The target was a DUF6299 domain-containing protein, or possibly one domain of it: MSSRPALATAAGATLLLLAAGPAAPAEPYETVSVDPTGRVAADGAVTLSGTYRCTGGTGPVFVSSSVGQGSPTVKHGIGGTRAVCDGMDHRWENTGKPTPGHLKPGAARGEATLMELRPEGGLPLPRFHAAQQQDITLTEG

The starting binder was a nanobody, numbered sequentially along its chain: QVQLVESGGALVQPGGSLRLSCAASGFSIWNAAVRWYRQAPGKEREWVAGMIPSLSLTSYEDSVKGRFTISRDDARNTVYLQMNSLKPEDTAVYYCNVYGRGEYWGQGTQVTVSS

Modelled complex:
Amino acid sequence: MSSRPALATAAGATLLLLAAGPAAPAEPYETVSVDPTGRVAADGAVTLSGTYRCTGGTGPVFVSSSVGQGSPTVKHGIGGTRAVCDGMDHRWENTGKPTPGHLKPGAARGEATLMELRPEGGLPLPRFHAAQQQDITLTEG
Amino acid sequence: QVQLVESGGALVQPGGSLRLSCAASGFSIWNAAVRWYRQAPGKEREWVAGMIPSLSLTSYEDSVKGRFTISRDDARNTVYLQMNSLKPEDTAVYYCNVYGRGEYWGQGTQVTVSS
Repeated sequence: MSSRPALATAAGATLLLLAAGPAAPAEPYETVSVDPTGRVAADGAVTLSGTYRCTGGTGPVFVSSSVGQGSPTVKHGIGGTRAVCDGMDHRWENTGKPTPGHLKPGAARGEATLMELRPEGGLPLPRFHAAQQQDITLTEG
Repeated sequence: QVQLVESGGALVQPGGSLRLSCAASGFSIWNAAVRWYRQAPGKEREWVAGMIPSLSLTSYEDSVKGRFTISRDDARNTVYLQMNSLKPEDTAVYYCNVYGRGEYWGQGTQVTVSS
């Protein structure tokens, strides 16, 4: 390289085609998040929400979520919603009613996953595209 | 650390019932596929039933439909297989399997259906 580093080879890489080596900053191709606040209604219904981005696979993709308080190993499922996997950011919202009296306003642990159901015989096999565990706060409402 | 512990296997007569349990620790079954497999002597392990709790999805192998029911108890982080109208061909070691951010197997529980 005369007086220019690999980018000087890039005079030919004034065509960014040569500089296309790496690397656009890696966008996370797939991600899911849980909002730091969820809701628990008087009737015990819990709503979690967040954002996601995914790209398609061979089967449908769902955002599934859960929440726990107290024991670190006990979690209550809060719905699953069909995802739109078009490479764009989207929001998700799941509402479910775990057993009454188990979840209260206050600190909690949330989890969300992007789960694809791949075609198989019998039970479709899940493939996990992304997951996040998040400390959250449940508020009345 | 993920652990799966099956229980409930026993010797029963044809037409009897058993309930198998798979207690999980170290992860939540909600965000996983939980499956029951069985392996009879001299045969390959075969899928019997499964569920994906977050999607309310259950599915059964044809020979057990209507006789076996998979269910769960979220508070105990446990999946059950209720087996009714048992037949000698249901004799096998039954394994719990969890498929998620890894695949985990229990050690199995023996079910024997014999007159």

The site on the target comprised strand residues, including Phe62, Ser64, Gly79, Met115, Leu117, Leu125, Pro126 and Phe128, and loop residues such as Lys75 and Gly122 to Pro124. All structures and all effects of mutation were computed rather than measured. Each variant was made from, and compared with, the best design so far, called the incumbent.

The Ser54Ala + Leu57Phe + Arg101Tyr variant was predicted to be a better binder than the starting design, and became the incumbent. The start had no reliable pose, whereas now Ala54 in CDR2 grazed the target's Ser64, Gly79, Gly80 and Met115, Phe57 packed against its Pro124, and Tyr101 in CDR3 met its Phe128. Less polar side chains plausibly suited this largely hydrophobic surface, although no one mutation could be credited.

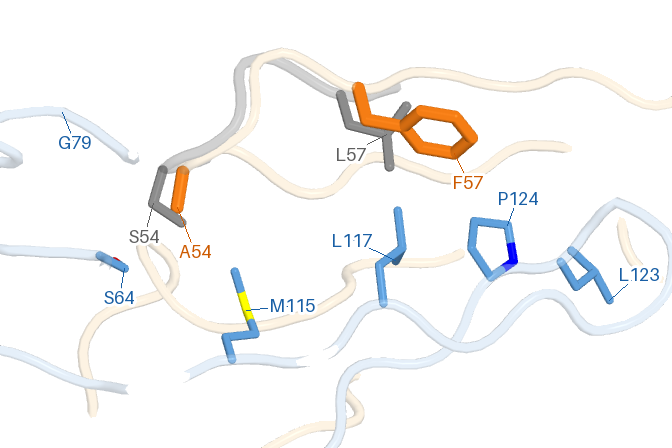
Ser54Ala + Leu57Phe near the target's Ser64, Met115 and Pro124, with old side chains gray, new ones orange and target residues blue. Dashes in these pictures mark polar contacts in a single prediction; the text follows the consensus of the predictions, so the two can differ.

Introducing Ala33Met + Arg35Thr + Tyr99Ile gave a predicted decline in binding. In CDR1, Met33 reached beyond alanine's partner, the target's Pro126, to Leu123 and Leu125, and a faint contact at position 35 moved from Leu125 to Leu123. Ile99 kept Pro126 but lost Leu125. The pose shifted, parting the binder's Trp30 from Gly79 and its Ile52 from Pro124, so the added bulk at 33 may have displaced other packing.

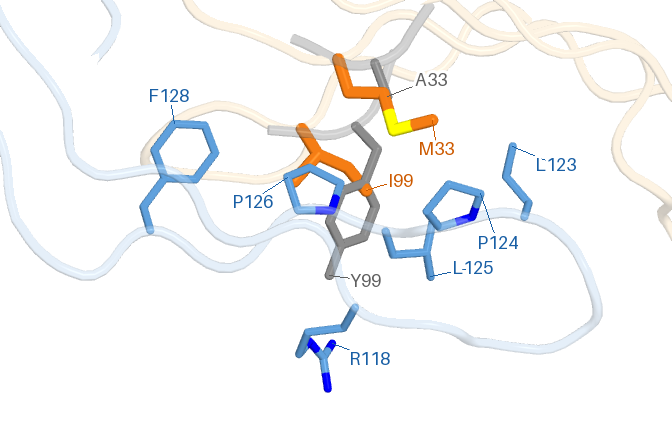
Ala33Met + Tyr99Ile beside the target's Leu123, Leu125 and Pro126.

After Asn31Leu + Leu55Tyr, the modelled interface was far less stable, with no dependable pose. Asn31 had hydrogen-bonded to the target's Ser64 and packed on Phe128, while Leu55 had rested against Phe62, Met115 and Leu117. Leucine's side chain could not supply that hydrogen bond, and tyrosine may have been too large at 55.

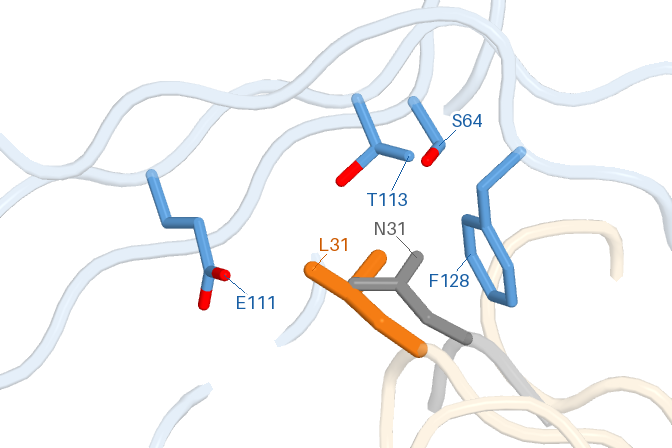
Asn31Leu with the target's Ser64 and Phe128.

In CDR3, Tyr99Met + Gly100Pro + Tyr101Trp reduced predicted binding and left the pose uncertain. The tyrosines had covered the target's Leu125, Pro126 and Phe128, with Gly100 brushing the last two. Reshaping both side chains while stiffening the backbone between them probably spoiled that fit.

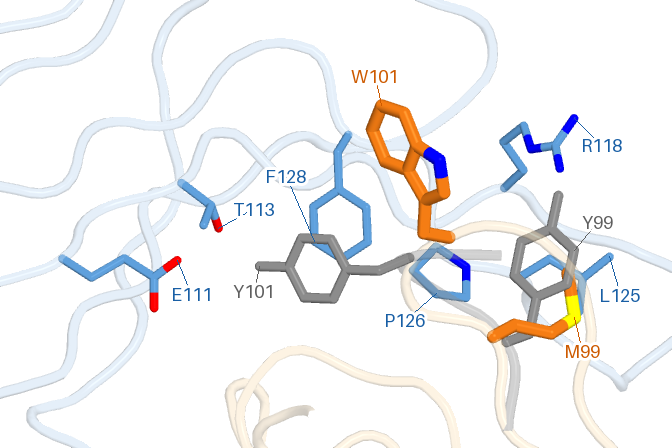
Tyr101Trp + Tyr99Met, laid onto the earlier design's pose, near the target's Leu125, Pro126 and Phe128.

The Trp30Phe + Ile52Leu variant was expected to associate less readily than the incumbent, and could not be placed with confidence. Trp30 had hydrogen-bonded to the target's Ser64 and the backbone of Ser65 while lying over Gly77 and Gly79. Ile52 had packed against Met115, Leu117 and Pro124. Phenylalanine lacks the indole's breadth and hydrogen-bond donor, and leucine branches differently from isoleucine; either change could have mattered.

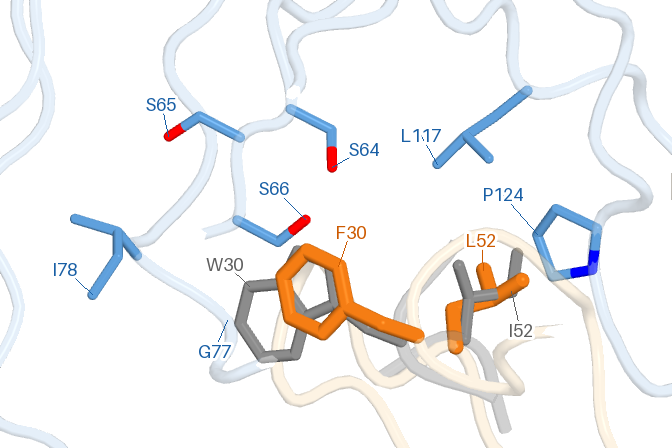
Trp30Phe + Ile52Leu near the target's Ser64, Ser65, Leu117 and Pro124.

With Ser28Thr + Ala54Ser + Phe57Ile present, the binder's predicted hold loosened. Thr28 made slight contact with the target's Lys75, where serine had no steady partner. Ser54 exchanged alanine's light contacts for a hydrogen bond to Ser64, and position 57 moved from Pro124 to Leu117. The contacts did not clearly explain the decline.

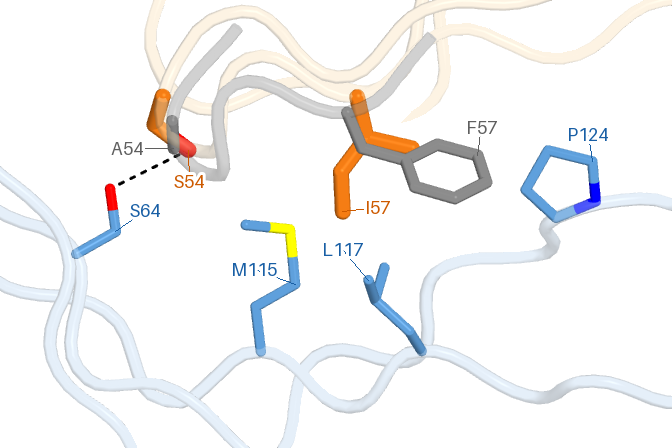
Ala54Ser + Phe57Ile with the target's Ser64, Leu117 and Pro124.

The Asn31Asp + Ser59Pro + Tyr101Phe variant was computed to be a worse binder than the incumbent. Asp31 gave up the target's Ser64 and Phe128 for a salt bridge with Lys75, but lay close to the like-charged Glu111. Pro59 packed on Leu123, losing serine's hydrogen bond to the Gly122 backbone, while Phe101 kept Phe128 and added Ala23 and Ala24. Repulsion and lost hydrogen bonding may have outweighed these gains.

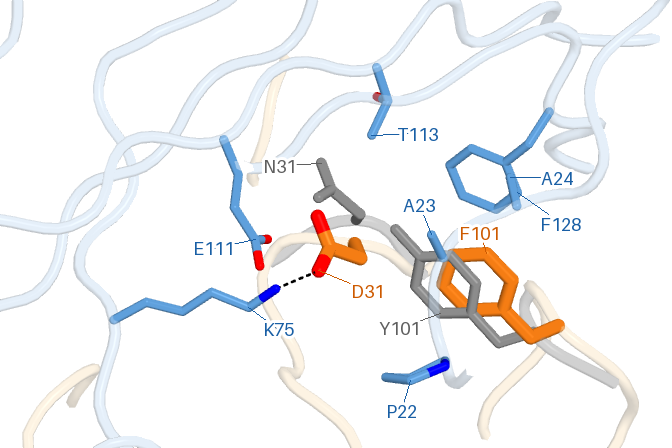
Asn31Asp + Tyr101Phe near the target's Lys75, Glu111 and Phe128.

Introducing Leu55Val + Phe57Leu brought a predicted improvement in binding, and both mutations were carried forward. Val55 retained the target's Phe62 and Leu117 but released Met115. Leu57, a return to the starting residue, packed on Leu123 as well as Pro124, and the binder's Ile52 gained Leu123 as its Trp47 lost it. Smaller aliphatic side chains perhaps let CDR2 settle better against this loop.

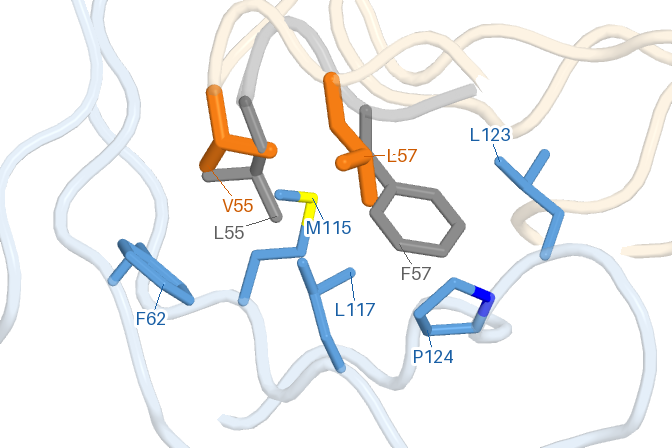
Leu55Val + Phe57Leu beside the target's Phe62, Leu117, Leu123 and Pro124.

The modelled interface after Asn31Thr + Ala32Gln was less stable. Thr31 kept the target's Phe128 but lost the hydrogen bond to Ser64, and Gln32, like alanine, only skimmed Pro126. The binder's Trp30 also lost its bond to Ser64, Val55 left Leu117, and Ile52 traded Pro124 for Met115, suggesting a disturbance that spread from CDR1 into CDR2.

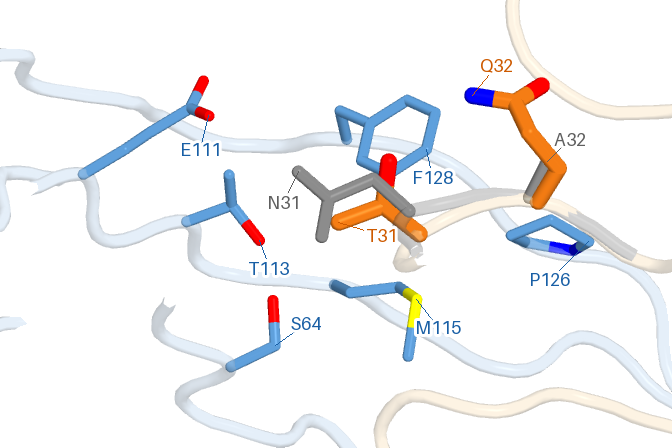
Asn31Thr + Ala32Gln with the target's Ser64, Pro126 and Phe128.

In this binder, Ile52Thr + Gly100Ser boosted predicted binding, giving a new incumbent. Neither position changed partners: Thr52, β-branched like isoleucine, packed on the target's Leu117, Leu123 and Pro124, and Ser100 lightly touched Pro126 and Phe128. Elsewhere, the binder's Trp30 lost Gly77 and its hydrogen bonds to Ser64 and Ser65, packing instead on Ser64 and Lys75, while Ser28 also met Lys75. The gain may have come from this reseating of CDR1, which the local contacts did not explain.

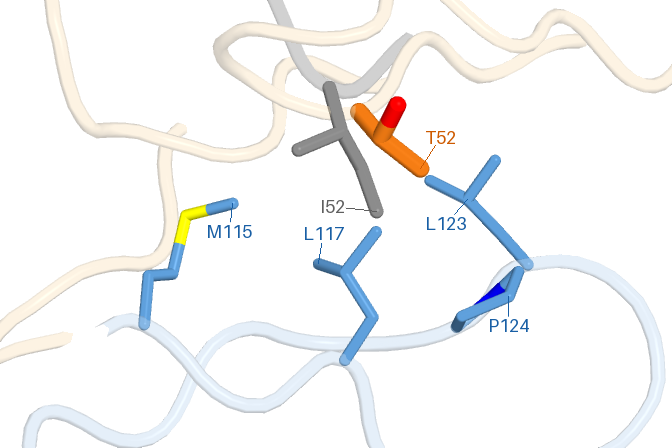
Ile52Thr near the target's Leu117, Leu123 and Pro124.

The Gly26Arg + Ala33Asp + Pro53Asp variant was expected to associate much less readily, and no credible pose emerged. Gly26 had made no steady contact, but Ala33 and Pro53 had both packed on the target's Pro126, and Pro53 also on Met115. Burying carboxylates against such nonpolar residues was probably costly.

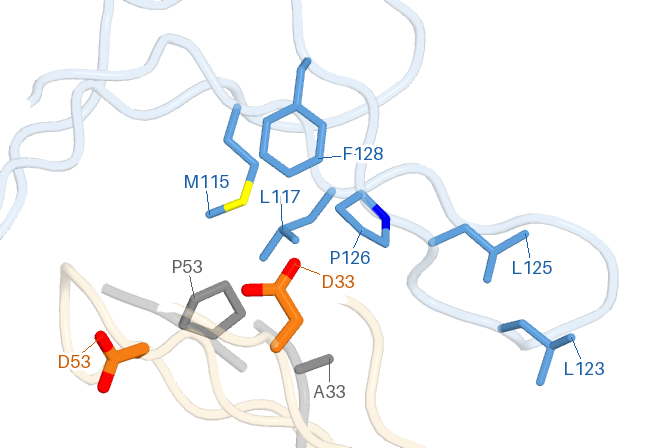
Pro53Asp + Ala33Asp beside the target's Met115 and Pro126.

Once Ser28Lys + Ala33Val + Tyr101His was present, the predicted hold loosened greatly and the pose became unreliable. Ser28 had lain against the target's Lys75, which might repel another lysine. Valine may have crowded Pro126, and histidine offered Phe128 a smaller, more polar ring than tyrosine had.

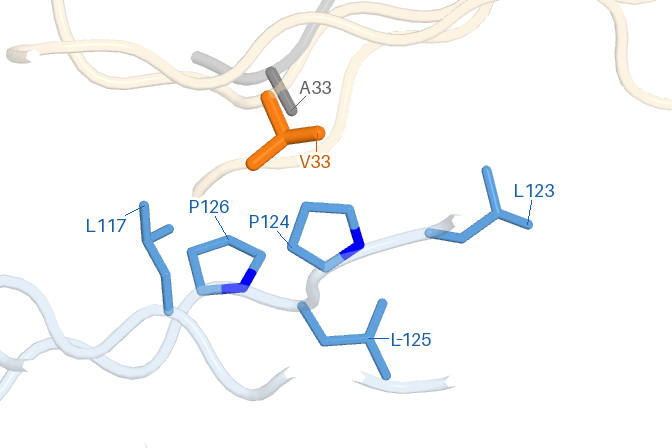
Ala33Val near the target's Leu125 and Pro126.

The Asn31Ala + Pro53Asp variant was predicted to be a far worse binder than the incumbent, and lacked a settled pose. Alanine shortened the side chain that had reached the target's Phe128, while aspartate again replaced the proline that had lain on Met115 and Pro126. The recurrence cast suspicion on Asp53 without isolating it.

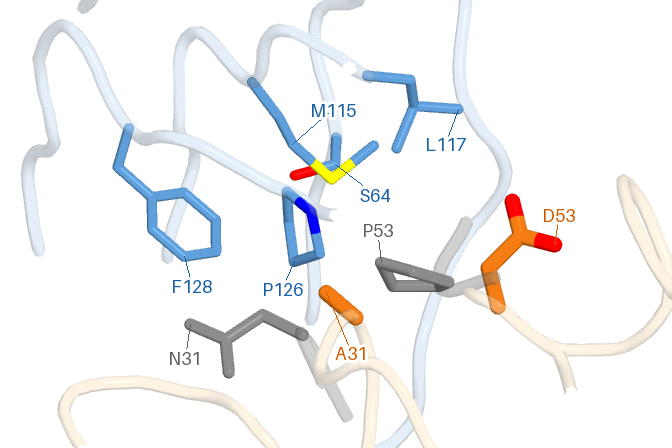
Pro53Asp + Asn31Ala, laid onto the earlier design's pose, with the target's Met115, Pro126 and Phe128.

Introducing Pro53Leu + Ala54Asn produced a steep decline in computed binding, with no trustworthy pose. Leucine preserved the hydrophobicity that Pro53 had presented to the target's Met115 and Pro126, but not its ring or backbone restraint. Asparagine may also have been too large where Ala54 had approached Ser64, Gly79 and Gly80.

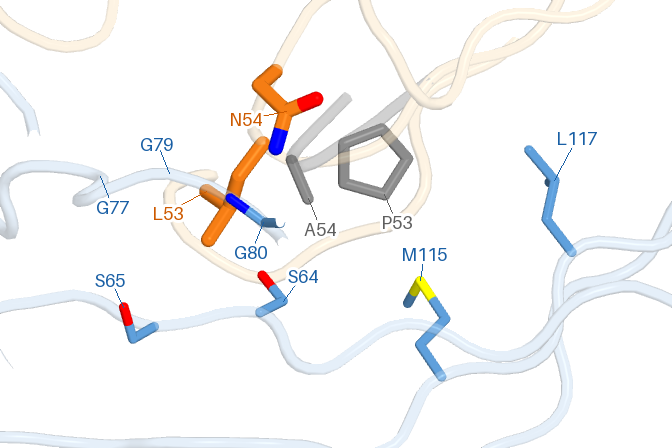
Pro53Leu + Ala54Asn near the target's Ser64, Gly79, Gly80 and Met115.

After Thr52His + Ala54Leu, the interface was predicted to be less stable. His52 kept the target's Pro124 but lost Leu117 and Leu123, and Leu54 replaced alanine's glancing contacts with packing on Phe62 and Gly80. The binder's Leu57 and Ser59 gained Leu123, but Ala33 left Pro126, Arg35 left Leu123 and Trp47 left Gly122. The larger side chains may have pushed the binder out of register.

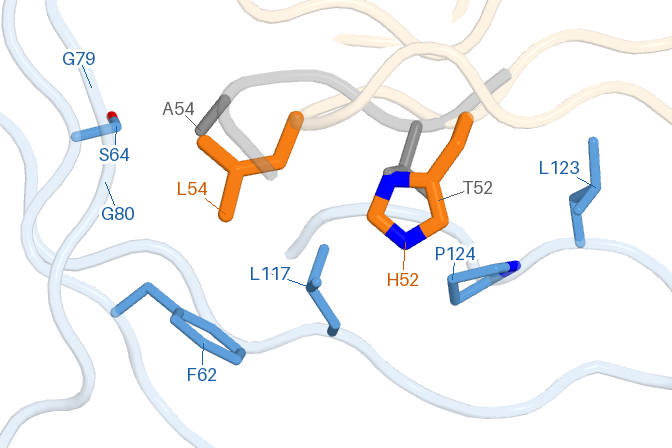
Ala54Leu + Thr52His with the target's Phe62, Gly80, Leu117 and Pro124.

The best design overall carried Ile52Thr + Ser54Ala + Leu55Val + Gly100Ser + Arg101Tyr, had a confidently modelled interface, and was predicted to bind far better than the start: QVQLVESGGALVQPGGSLRLSCAASGFSIWNAAVRWYRQAPGKEREWVAGMTPAVSLTSYEDSVKGRFTISRDDARNTVYLQMNSLKPEDTAVYYCNVYSYGEYWGQGTQVTVSS

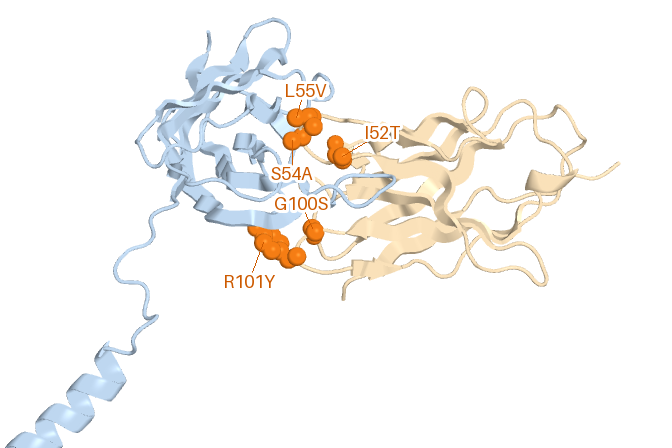
The whole final complex, with the target pale blue, the binder pale orange and side chains differing from the start as orange spheres.

The predictions favored compact side chains over the target's hydrophobic patch, with aromatic rings to either side, although mutations were always tested in groups and the preferences at individual positions remained inferences. At the center, the binder's Thr52, Pro53 and Val55 covered the target's Phe62, Met115, Leu117, Leu123, Pro124 and Pro126, with small alanines preferred at 33 and 54 and Arg35 lying along Leu123 and Leu125. In CDR3, Tyr99 and Tyr101 lay on the target's Leu125, Pro126 and Phe128. In CDR1, the broad ring of Trp30 spanned the target's Ser64 to Ser66, Lys75, Glu111 and Thr113, flanked by Ser28 on Lys75 and Asn31 on Phe128. The binder's Ser59 and Asp74 supplied hydrogen bonds to the target's backbone at Gly122 and Gly77, respectively. The predictions disfavored variants that added charge at binder positions 28, 31, 33 or 53, added bulk at 33 or 52 to 55, or replaced Trp30, Asn31, Pro53 or either CDR3 tyrosine.